# Design review: an antibody Fv against an Erythrobacteraceae recombinase family protein

The starting design was an antibody Fv that lay across a helical surface and neighbouring strands of a recombinase family protein from Erythrobacteraceae.

Target sequence: MTKAFEYVRCSSNSQSTAASIATQNDAIARAAASCGVHLQRVFADIGPTGSSQSELEHLVKAAESGGVSAIVVANKTRLSRSIAELRRLEERFSAAGIEIIDAEG

Starting design: VH: QVQLVESGPALVKPTQTLTLTCSFSGFPLSGLLVGISWIRQPPGKALEWLALIRYREEPRYSSSLKTRLTISKDTSKSQVVLTMTNMDPVDTATYYCARGLWLLSLDLYAFFLWGRGTLVTVSS VL: QPVLTQPPSASGTPGQRVTISCSGSSSSIGDYSVSWYQQVPGTAPKLLIYGNNLGYSGVPDRFSGSKSATSASLAISGLQSEDEADYYCAASDGSLSDSWVFGGGTKLTVL

Modelled complex:
């Protein structure tokens, strides 16, 4: 049984936030069902991507502790808009045996 | 298209059990952030929240009515079912199912999509 | 008595600003964000405001929300005849095992 974390992110707390979170949630749920993974926890951030203390860092640490083998996102830009940072995250997850499932990719 | 439709309308006698079905389309119930609630409104009175169901969390119930309520889901049929026991004429109301967001870490809670409602009348 | 208290009615003339209050407690509005709903008679409620002060998608900017201590407020500026409706605040309440509670509702009349 494959277990996964859900991650969502909005760039700002605005009138579109609830709709964006619901849209991301639905895409993630469909991808998880299609891939046969079971969502265990959700981590959510509001704010610009980058070096802020974030729920994403909590997610990475929790995933490295074991118990999940995948992270599901609506698309990879929710993890980072920086190509270099995203590649570093992908390497870190790969080293821990964790797959990134991109619902749109 | 995204929508919710309550079963009914219904006529129920006092002491009987009410069963309402919320049929939904255009979204899954299997994500962790969004769920379905039942909310009722007696004629001319305020809205009253009844229950919430999400994918993995235990169902939540109104503290005052929880001994009478059961909420369940059938994700394969895209349905959520509310059962309410021991119906009484004071339970006469329009019953709504509503889709909402419950995200504790960001303090975001909202019922952002509502069904049209269904009238439940309790009389002998 | 309702856990969240709203005035039963409010009124204004077109173009004016109207404010509807919602009084709660430390375990409700003190600890949890507030959402506001509009209900035109004969229709289902619709979401206006969530997260205390965020207008939902498609809601005109003249609707705004705020929260202070254990009270919340909905303001409608530039009042229009179509704003005549019932308005409800809602929040979770930790003293009720995190049940959701609605205010008693405010009937807004546009004169």
């Amino acid at each position: 049984m494959t277990k996964a974390f859900e991650y969502v992110r909005c760039s700002s707390n605005s009138q579109s936030t609830a709709a964006s979170i619901a849209t991301q949630n639905d895409a993630i749920a469909r991808a998880a069902a299609s891939c046969g993974v079971h969502l265990q926890r959700v981590f959510a951030d509001i704010g610009p991507t980058g070096s802020s203390q974030s729920e994403l860092e909590h997610l990475v640490k929790a995933a490295e502790s074991g118990g999940v083998s995948a992270i599901v996102v609506a698309n990879k830009t929710r993890l980072s808009r920086s190509i270099a940072e995203l590649r570093r995250l992908e390497e870190r997850f790969s080293a821990a045996g964790i797959e990134i499932i991109d619902a749109e990719g | 298209q995204v929508q919710l439709v309550e079963s009914g309308p219904a006529l129920v006698k006092p002491t009987q059990t009410l069963t309402l079905t919320c049929s939904f389309s255009g979204f899954p119930l299997s994500g962790l952030l969004v769920g379905i609630s039942w909310i009722r409104q007696p004629p001319g009175k305020a809205l009253e929240w009844l229950a919430l169901i999400r994918y993995r969390e235990e169902p939540r119930y109104s503290s005052s009515l929880k001994t009478r309520l059961t909420i369940s889901k059938d994700t394969s049929k895209s349905q959520v079912v509310l059962t309410m026991t021991n119906m009484d004429p004071v339970d006469t109301a329009t019953y709504y199912c509503a889709r909402g967001l419950w995200l504790l870490s960001l303090d975001l809670y909202a019922f952002f999509l509502w069904g049209r409602g269904t009238l439940v009348t309790v009389s002998s | 008595q309702p856990v969240l208290t709203q005035p039963p009615s409010a009124s204004g003339t077109p173009g004016q600003r109207v404010t509807i209050s919602c009084s709660g407690s430390s375990s409700s509005i003190g600890d949890y964000s507030v959402s506001w709903y509009q209900q035109v008679p004969g229709t289902a409620p619709k979401l206006l405001i969530y997260g205390n002060n965020l207008g939902y998608s498609g809601v005109p900017d003249r609707f705004s929300g705020s929260k202070s201590a254990t009270s919340a407020s909905l303001a409608i500026s530039g009042l229009q005849s179509e704003d005549e409706a019932d308005y409800y605040c809602a929040a979770s309440d930790g003293s009720l095992s995190d049940s959701w509670v609605f205010g008693g509702g405010t009937k807004l009349t546009v004169l």

Binder residues carry H: (heavy) or L: (light), target residues have no prefix, and numbering is sequential along each chain. All structures and changes in binding described here were computed, and none was measured.

In CDR-H1, H:Leu32 and H:Leu33 packed against the target's strands around Val42 and made backbone hydrogen bonds to helical Asn25. In CDR-H3, H:Arg99 formed a salt bridge with Asp26. The light chain met the stretch from Asn13 to Ala18, where a loop enters a helix.

## L:p.Gly55Arg

In CDR-L2, L:Gly55 only grazed Gln15. Replacing it with arginine made the Fv bind no differently in the prediction. The arginine also just brushed Gln15, so its length apparently added little, and the starting design was retained.

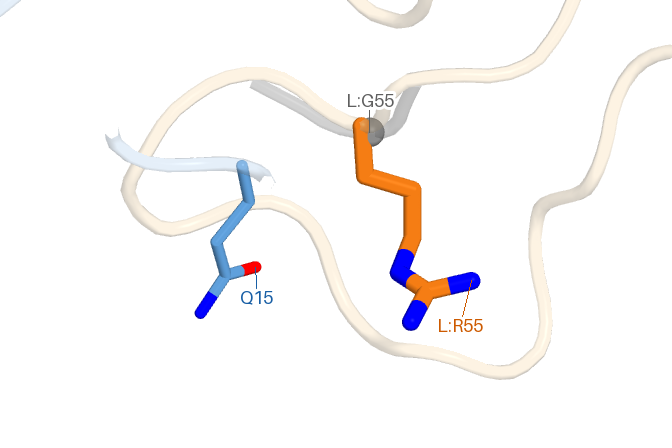
L:p.Gly55Arg beside Gln15, with the old residue gray, the new one orange and the target blue. Here and below, any dashes link polar atoms that lie close in one sampled model; the description keeps to bonds found in a majority of the models.

## H:p.Ser30Gln and H:p.Arg56Ile

H:Ser30 in CDR-H1 lightly touched Ala29 and Leu39, while H:Arg56 in CDR-H2 hydrogen-bonded to the Leu39 backbone. Through these two mutations predicted affinity rose, giving the best design so far. H:Gln30 rested against Ala29 and H:Ile56 against Gln40. The added packing may have outweighed the lost hydrogen bond, though neither mutation was tested alone.

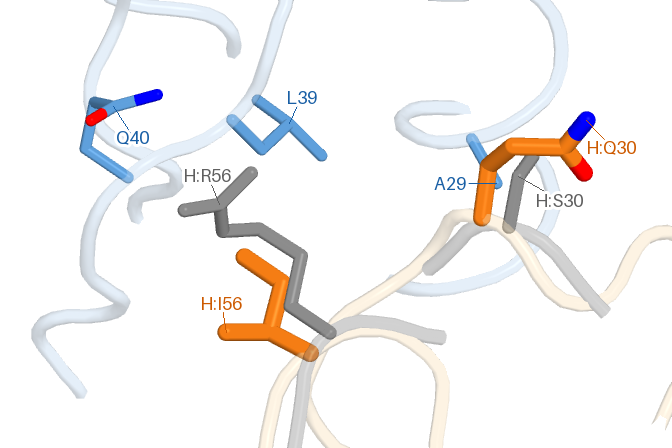
H:p.Arg56Ile and H:p.Ser30Gln with Ala29, Leu39 and Gln40.

## H:p.Gln30Phe

Phenylalanine replaced H:Gln30, which had leaned on Ala29. The effect was a looser predicted hold, so glutamine stayed. The ring scarcely reached Ala29, perhaps because a rigid aromatic group could not settle against this helix as a flexible side chain could.

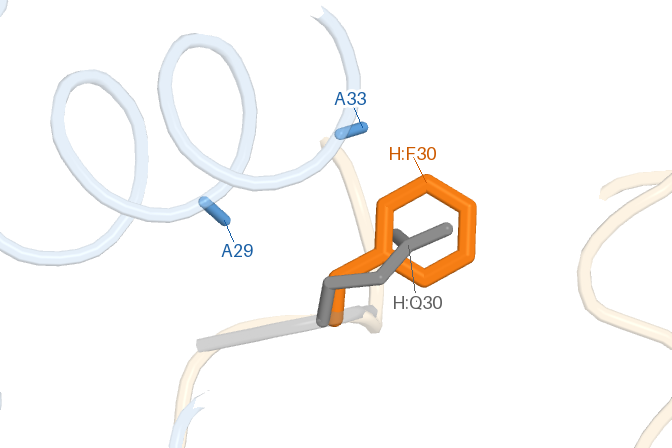
H:p.Gln30Phe with Ala29 and Ala33.

## H:p.Leu106Val and L:p.Tyr50His

H:Leu106 in CDR-H3 contacted Ile46. Framework residue L:Tyr50 lay against Ala18 and hydrogen-bonded to the backbone of Thr17 and Ala18. The pair of mutations left modelled binding about the same and was not kept. Valine still reached Ile46, histidine packed against Thr17 and Ala18, and L:Tyr56 gained Ala19. That packing may have offset the missing hydrogen bonds.

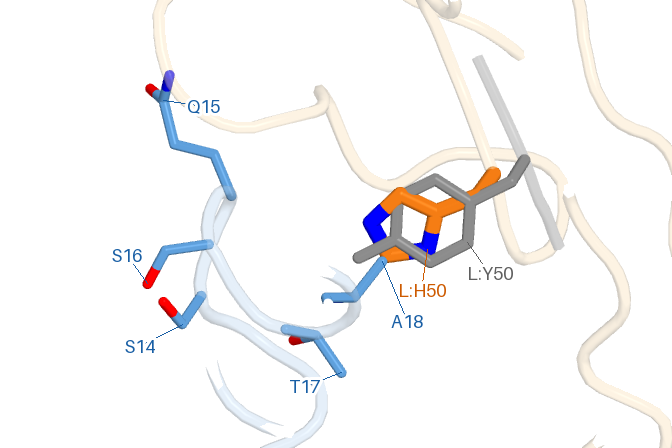
L:p.Tyr50His with the target segment from Ser14 to Ala18.

## H:p.Pro28Phe, H:p.Gly31Arg and H:p.Leu33Ile

Within CDR-H1, H:Pro28 sat against Asp26, Ala29 and Arg30, and H:Gly31 skimmed Glu6, Asn25, Ala29 and Leu39. H:Leu33 contacted Val8, Ile21, Val42 and its hydrogen-bond partner Asn25. With all three mutated, predicted affinity fell sharply and the design was dropped. No reliable pose emerged. Crowding from the larger residues or a poor fit of the β-branched isoleucine could have been responsible.

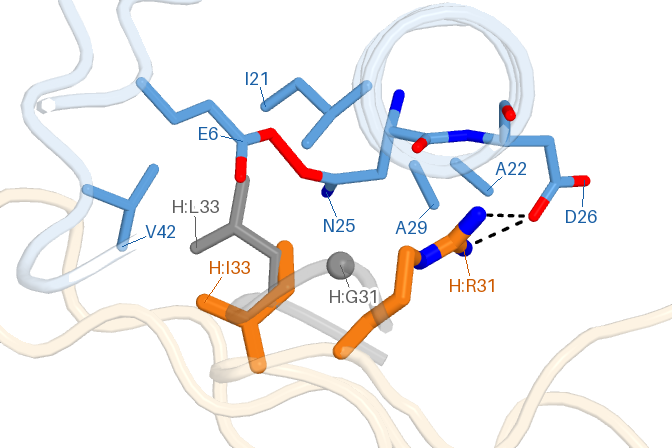
H:p.Leu33Ile and H:p.Gly31Arg with Glu6, Ile21, Asn25, Ala29 and Val42.

## H:p.Leu33Val, H:p.Arg99Gly and L:p.Ser57Thr

This design altered H:Leu33, lodged between helix and strands, H:Arg99, paired with Asp26, and L:Ser57, which shared a backbone hydrogen bond with Gln15. The computed hold became far looser, and none of the mutations was kept. The Fv could not be placed with confidence. Removing the salt bridge and shortening the leucine were plausible causes, but their effects could not be separated.

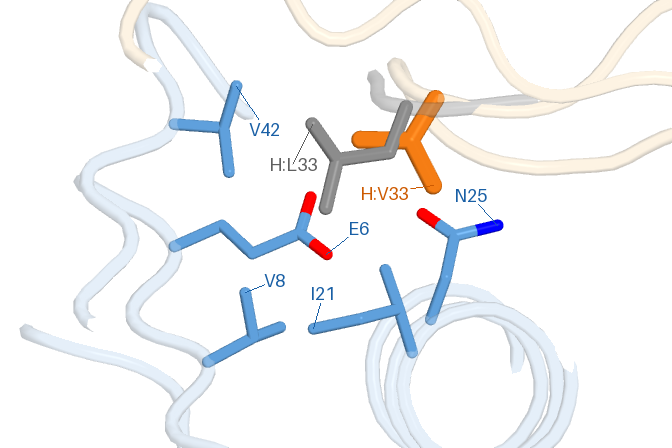
H:p.Leu33Val with Glu6, Val8, Ile21, Asn25 and Val42.

## H:p.Ile56Phe

H:Ile56 lay against Gln40 in the best design so far. Phenylalanine was predicted to make the Fv bind worse and was not adopted. The ring contacted Leu39 instead, and H:Leu33 lost Ile21, suggesting that the extra bulk shifted the neighbouring interface.

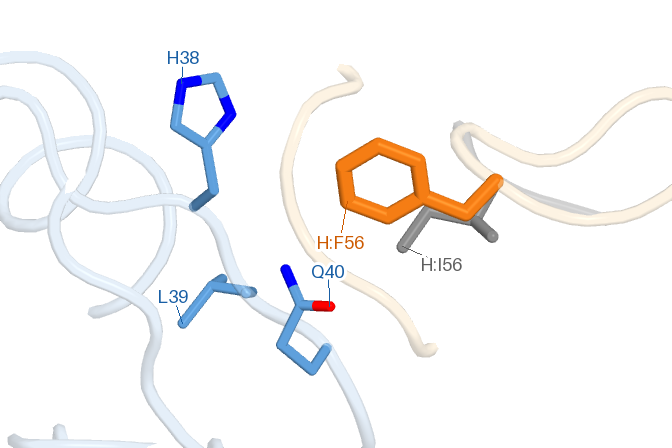
H:p.Ile56Phe with His38, Leu39 and Gln40.

## H:p.Gln30Ser and H:p.Leu32Gly

H:Gln30 contacted Ala29, while H:Leu32 covered Leu39, Arg41 and Val42. Through these truncations expected affinity fell, and both were discarded. Glycine preserved the backbone hydrogen bonds to Glu6 and Asn25 but lost the packing, and serine only brushed Ala29 and Leu39. H:Gly26 also lost its hydrogen bond to Arg30. New contacts from H:Ile56 to Leu39 and Arg41, and from H:Leu106 to Asp45, apparently did not compensate.

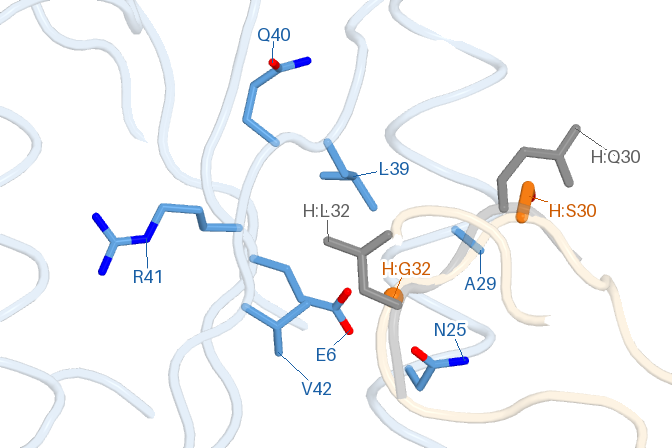
H:p.Leu32Gly and H:p.Gln30Ser with Glu6, Asn25, Ala29 and Leu39 through Val42.

## H:p.Phe27Lys, H:p.Gly31Lys and H:p.Leu101Ile

H:Phe27 grazed Asp26 and Arg30, H:Gly31 lightly touched the surface around Asn25, and H:Leu101 in CDR-H3 packed against Ala18 and Ile21. The combined change gave a much looser predicted hold and was set aside. With no trustworthy pose, contacts offered no explanation, although lysine may have lacked room where glycine had been.

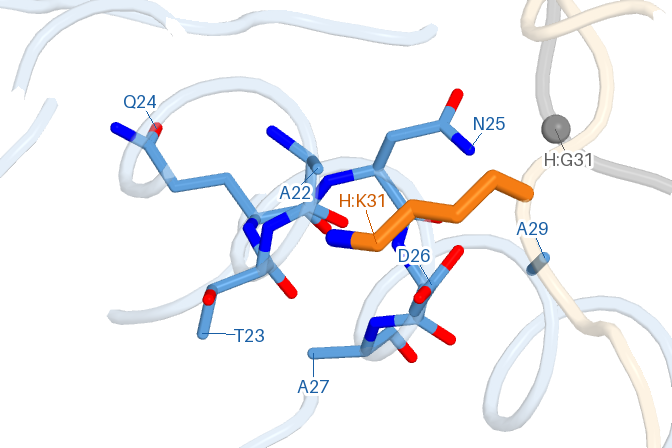
H:p.Gly31Lys laid onto the earlier design's pose, with Ala22 through Ala27 and Ala29.

## H:p.Leu103Ile

H:Leu103 in CDR-H3 rested on Ala44. Isoleucine made the Fv bind better in the prediction, and this became the best design so far. Yet the new residue had no consistent target contact, and H:Gln30 lost its packing against Ala29. The contacts did not explain the gain.

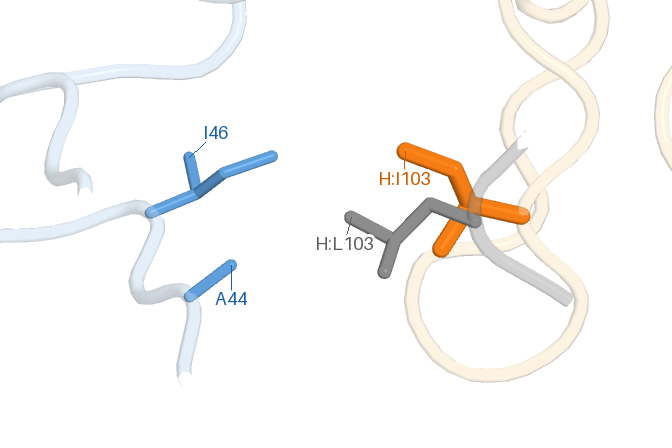
H:p.Leu103Ile with Ala44 and Ile46.

## H:p.Pro28Leu, H:p.Phe112Glu and L:p.Gly55Arg

H:Pro28 contacted Asp26, Ala29 and Arg30, H:Phe112 in CDR-H3 lay on Ala22, and L:Gly55 skimmed Gln15. Through these mutations computed affinity rose, and all three were carried forward.

H:Leu28 retained Ala29 and Arg30, H:Glu112 hardly reached Ala22, and L:Arg55 now packed against Gln15 and made a backbone hydrogen bond to it. H:Leu32 and H:Ile56 picked up Gln40, and H:Tyr55 hydrogen-bonded to His38. Meanwhile H:Gly26 lost Arg30, H:Leu33 lost Ile21 and H:Val34 lost Ala22. Because the arginine alone had been neutral earlier, the gain may have reflected a resettling toward the His38–Gln40 loop.

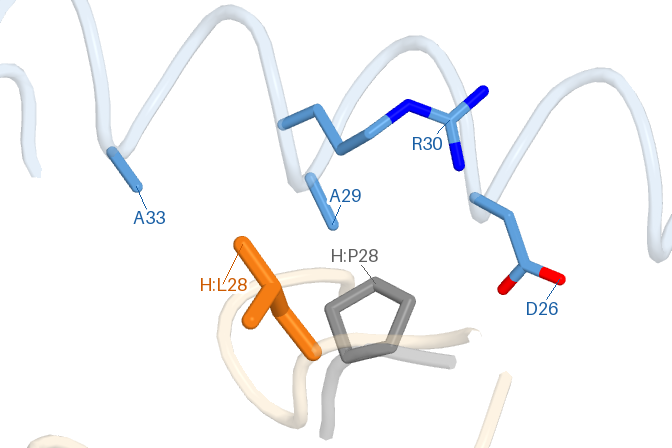
H:p.Pro28Leu with Asp26, Ala29, Arg30 and Ala33.

## H:p.Leu101Ile

H:Leu101 now sat on Ala18 and Ala22. With isoleucine, the predicted hold was neither tighter nor looser, so leucine stayed. Isoleucine kept both contacts and added Ile21, while L:Tyr50 gained a hydrogen bond to the Thr17 backbone. Either aliphatic shape seemed acceptable, which pointed to one or both lysines in the earlier design containing this mutation.

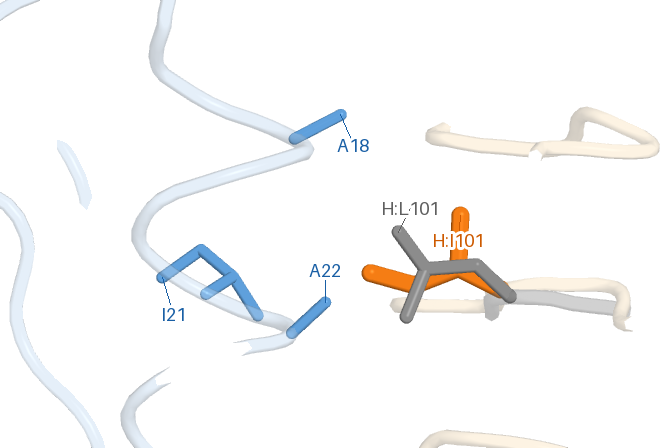
H:p.Leu101Ile with Ala18, Ile21 and Ala22.

## H:p.Ile56Tyr

Tyrosine replaced H:Ile56, which packed against Gln40. It made modelled binding worse and was not retained. Like phenylalanine, it moved onto Leu39, while H:Leu32 lost Gln40 and H:Tyr55 lost its hydrogen bond to His38. Both results suggested that a ring fitted poorly beside this target loop.

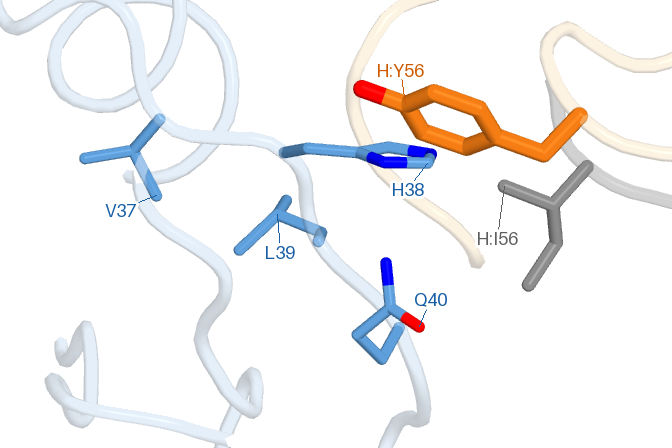
H:p.Ile56Tyr with Val37, His38, Leu39 and Gln40.

## H:p.Leu32Tyr and H:p.Leu33Tyr

H:Leu32 covered Leu39 through Val42, and H:Leu33 contacted Val8, Asn25 and Val42. With tyrosine at both positions, predicted affinity fell steeply, and the leucines stayed. No dependable pose was found. The larger, more polar rings probably could not both fit between helix and strands.

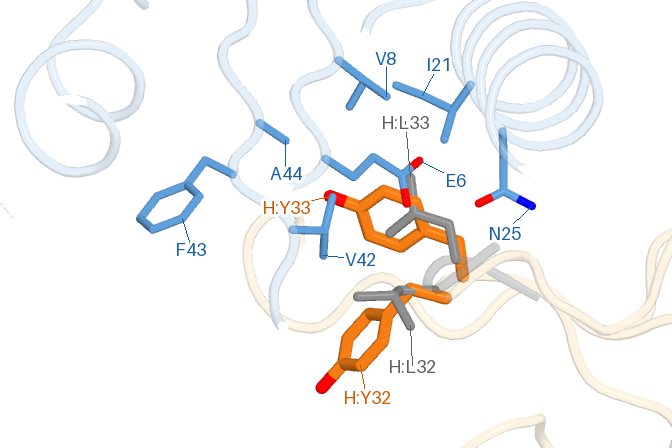
H:p.Leu33Tyr and H:p.Leu32Tyr with Glu6, Val8, Ile21, Asn25 and Val42.

## H:p.Ile56Arg, L:p.Ser33Tyr and L:p.Arg55Val

H:Ile56 contacted Gln40, L:Ser33 in CDR-L1 had no stable target contact, and L:Arg55 engaged Gln15. Changing all three left the expected hold about the same, and none was kept. H:Arg56 packed against Gln40 and hydrogen-bonded to its backbone, L:Tyr33 found no lasting partner, and L:Val55 only grazed Gln15. Gains and losses may have cancelled, or each may have been small.

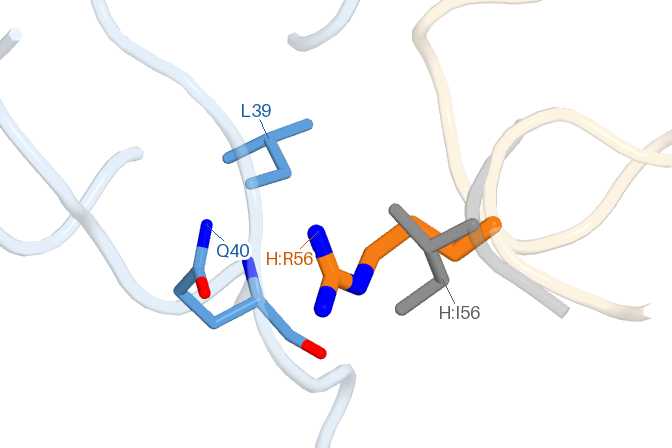
H:p.Ile56Arg with Leu39 and Gln40.

## The resulting design and what the predictions favored

The best design overall carried H:p.Pro28Leu, H:p.Ser30Gln, H:p.Arg56Ile, H:p.Leu103Ile, H:p.Phe112Glu and L:p.Gly55Arg. It was predicted to bind far better than the start, with a confidently modelled interface.

Final design: VH: QVQLVESGPALVKPTQTLTLTCSFSGFLLQGLLVGISWIRQPPGKALEWLALIRYIEEPRYSSSLKTRLTISKDTSKSQVVLTMTNMDPVDTATYYCARGLWILSLDLYAFELWGRGTLVTVSS VL: QPVLTQPPSASGTPGQRVTISCSGSSSSIGDYSVSWYQQVPGTAPKLLIYGNNLRYSGVPDRFSGSKSATSASLAISGLQSEDEADYYCAASDGSLSDSWVFGGGTKLTVL

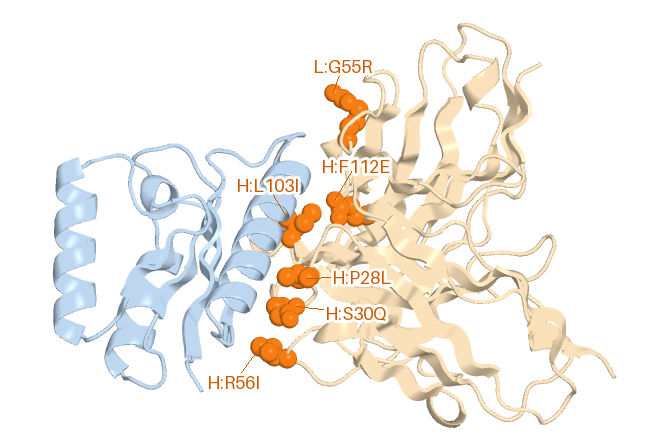
The whole final complex, with the target pale blue, the binder pale orange and side chains that differ from the start as orange spheres.

The predictions favored leucines at H:32 and H:33, packing around Val42 while their backbones bonded to Asn25. Along the helix, the favored design paired H:Arg99 with Asp26 and placed aliphatic residues at H:28 and H:101, the latter accepting leucine or isoleucine. L:Tyr50, L:Leu54, L:Arg55 and L:Tyr56 covered Ser14, Gln15 and Ala18, with some tolerance at L:50 and L:55.

Beside His38 and Gln40, the predictions supported H:Tyr55 as a hydrogen-bond partner and a non-aromatic residue at H:56, where isoleucine was kept and arginine was tolerated in combination. They also preferred isoleucine to leucine at H:103, for no evident reason.

They argued against phenylalanine at H:30 and aromatic rings at H:56. On evidence from combined mutations only, they also discouraged replacing either central leucine, putting long, positively charged side chains at H:31, or removing the salt bridge to Asp26.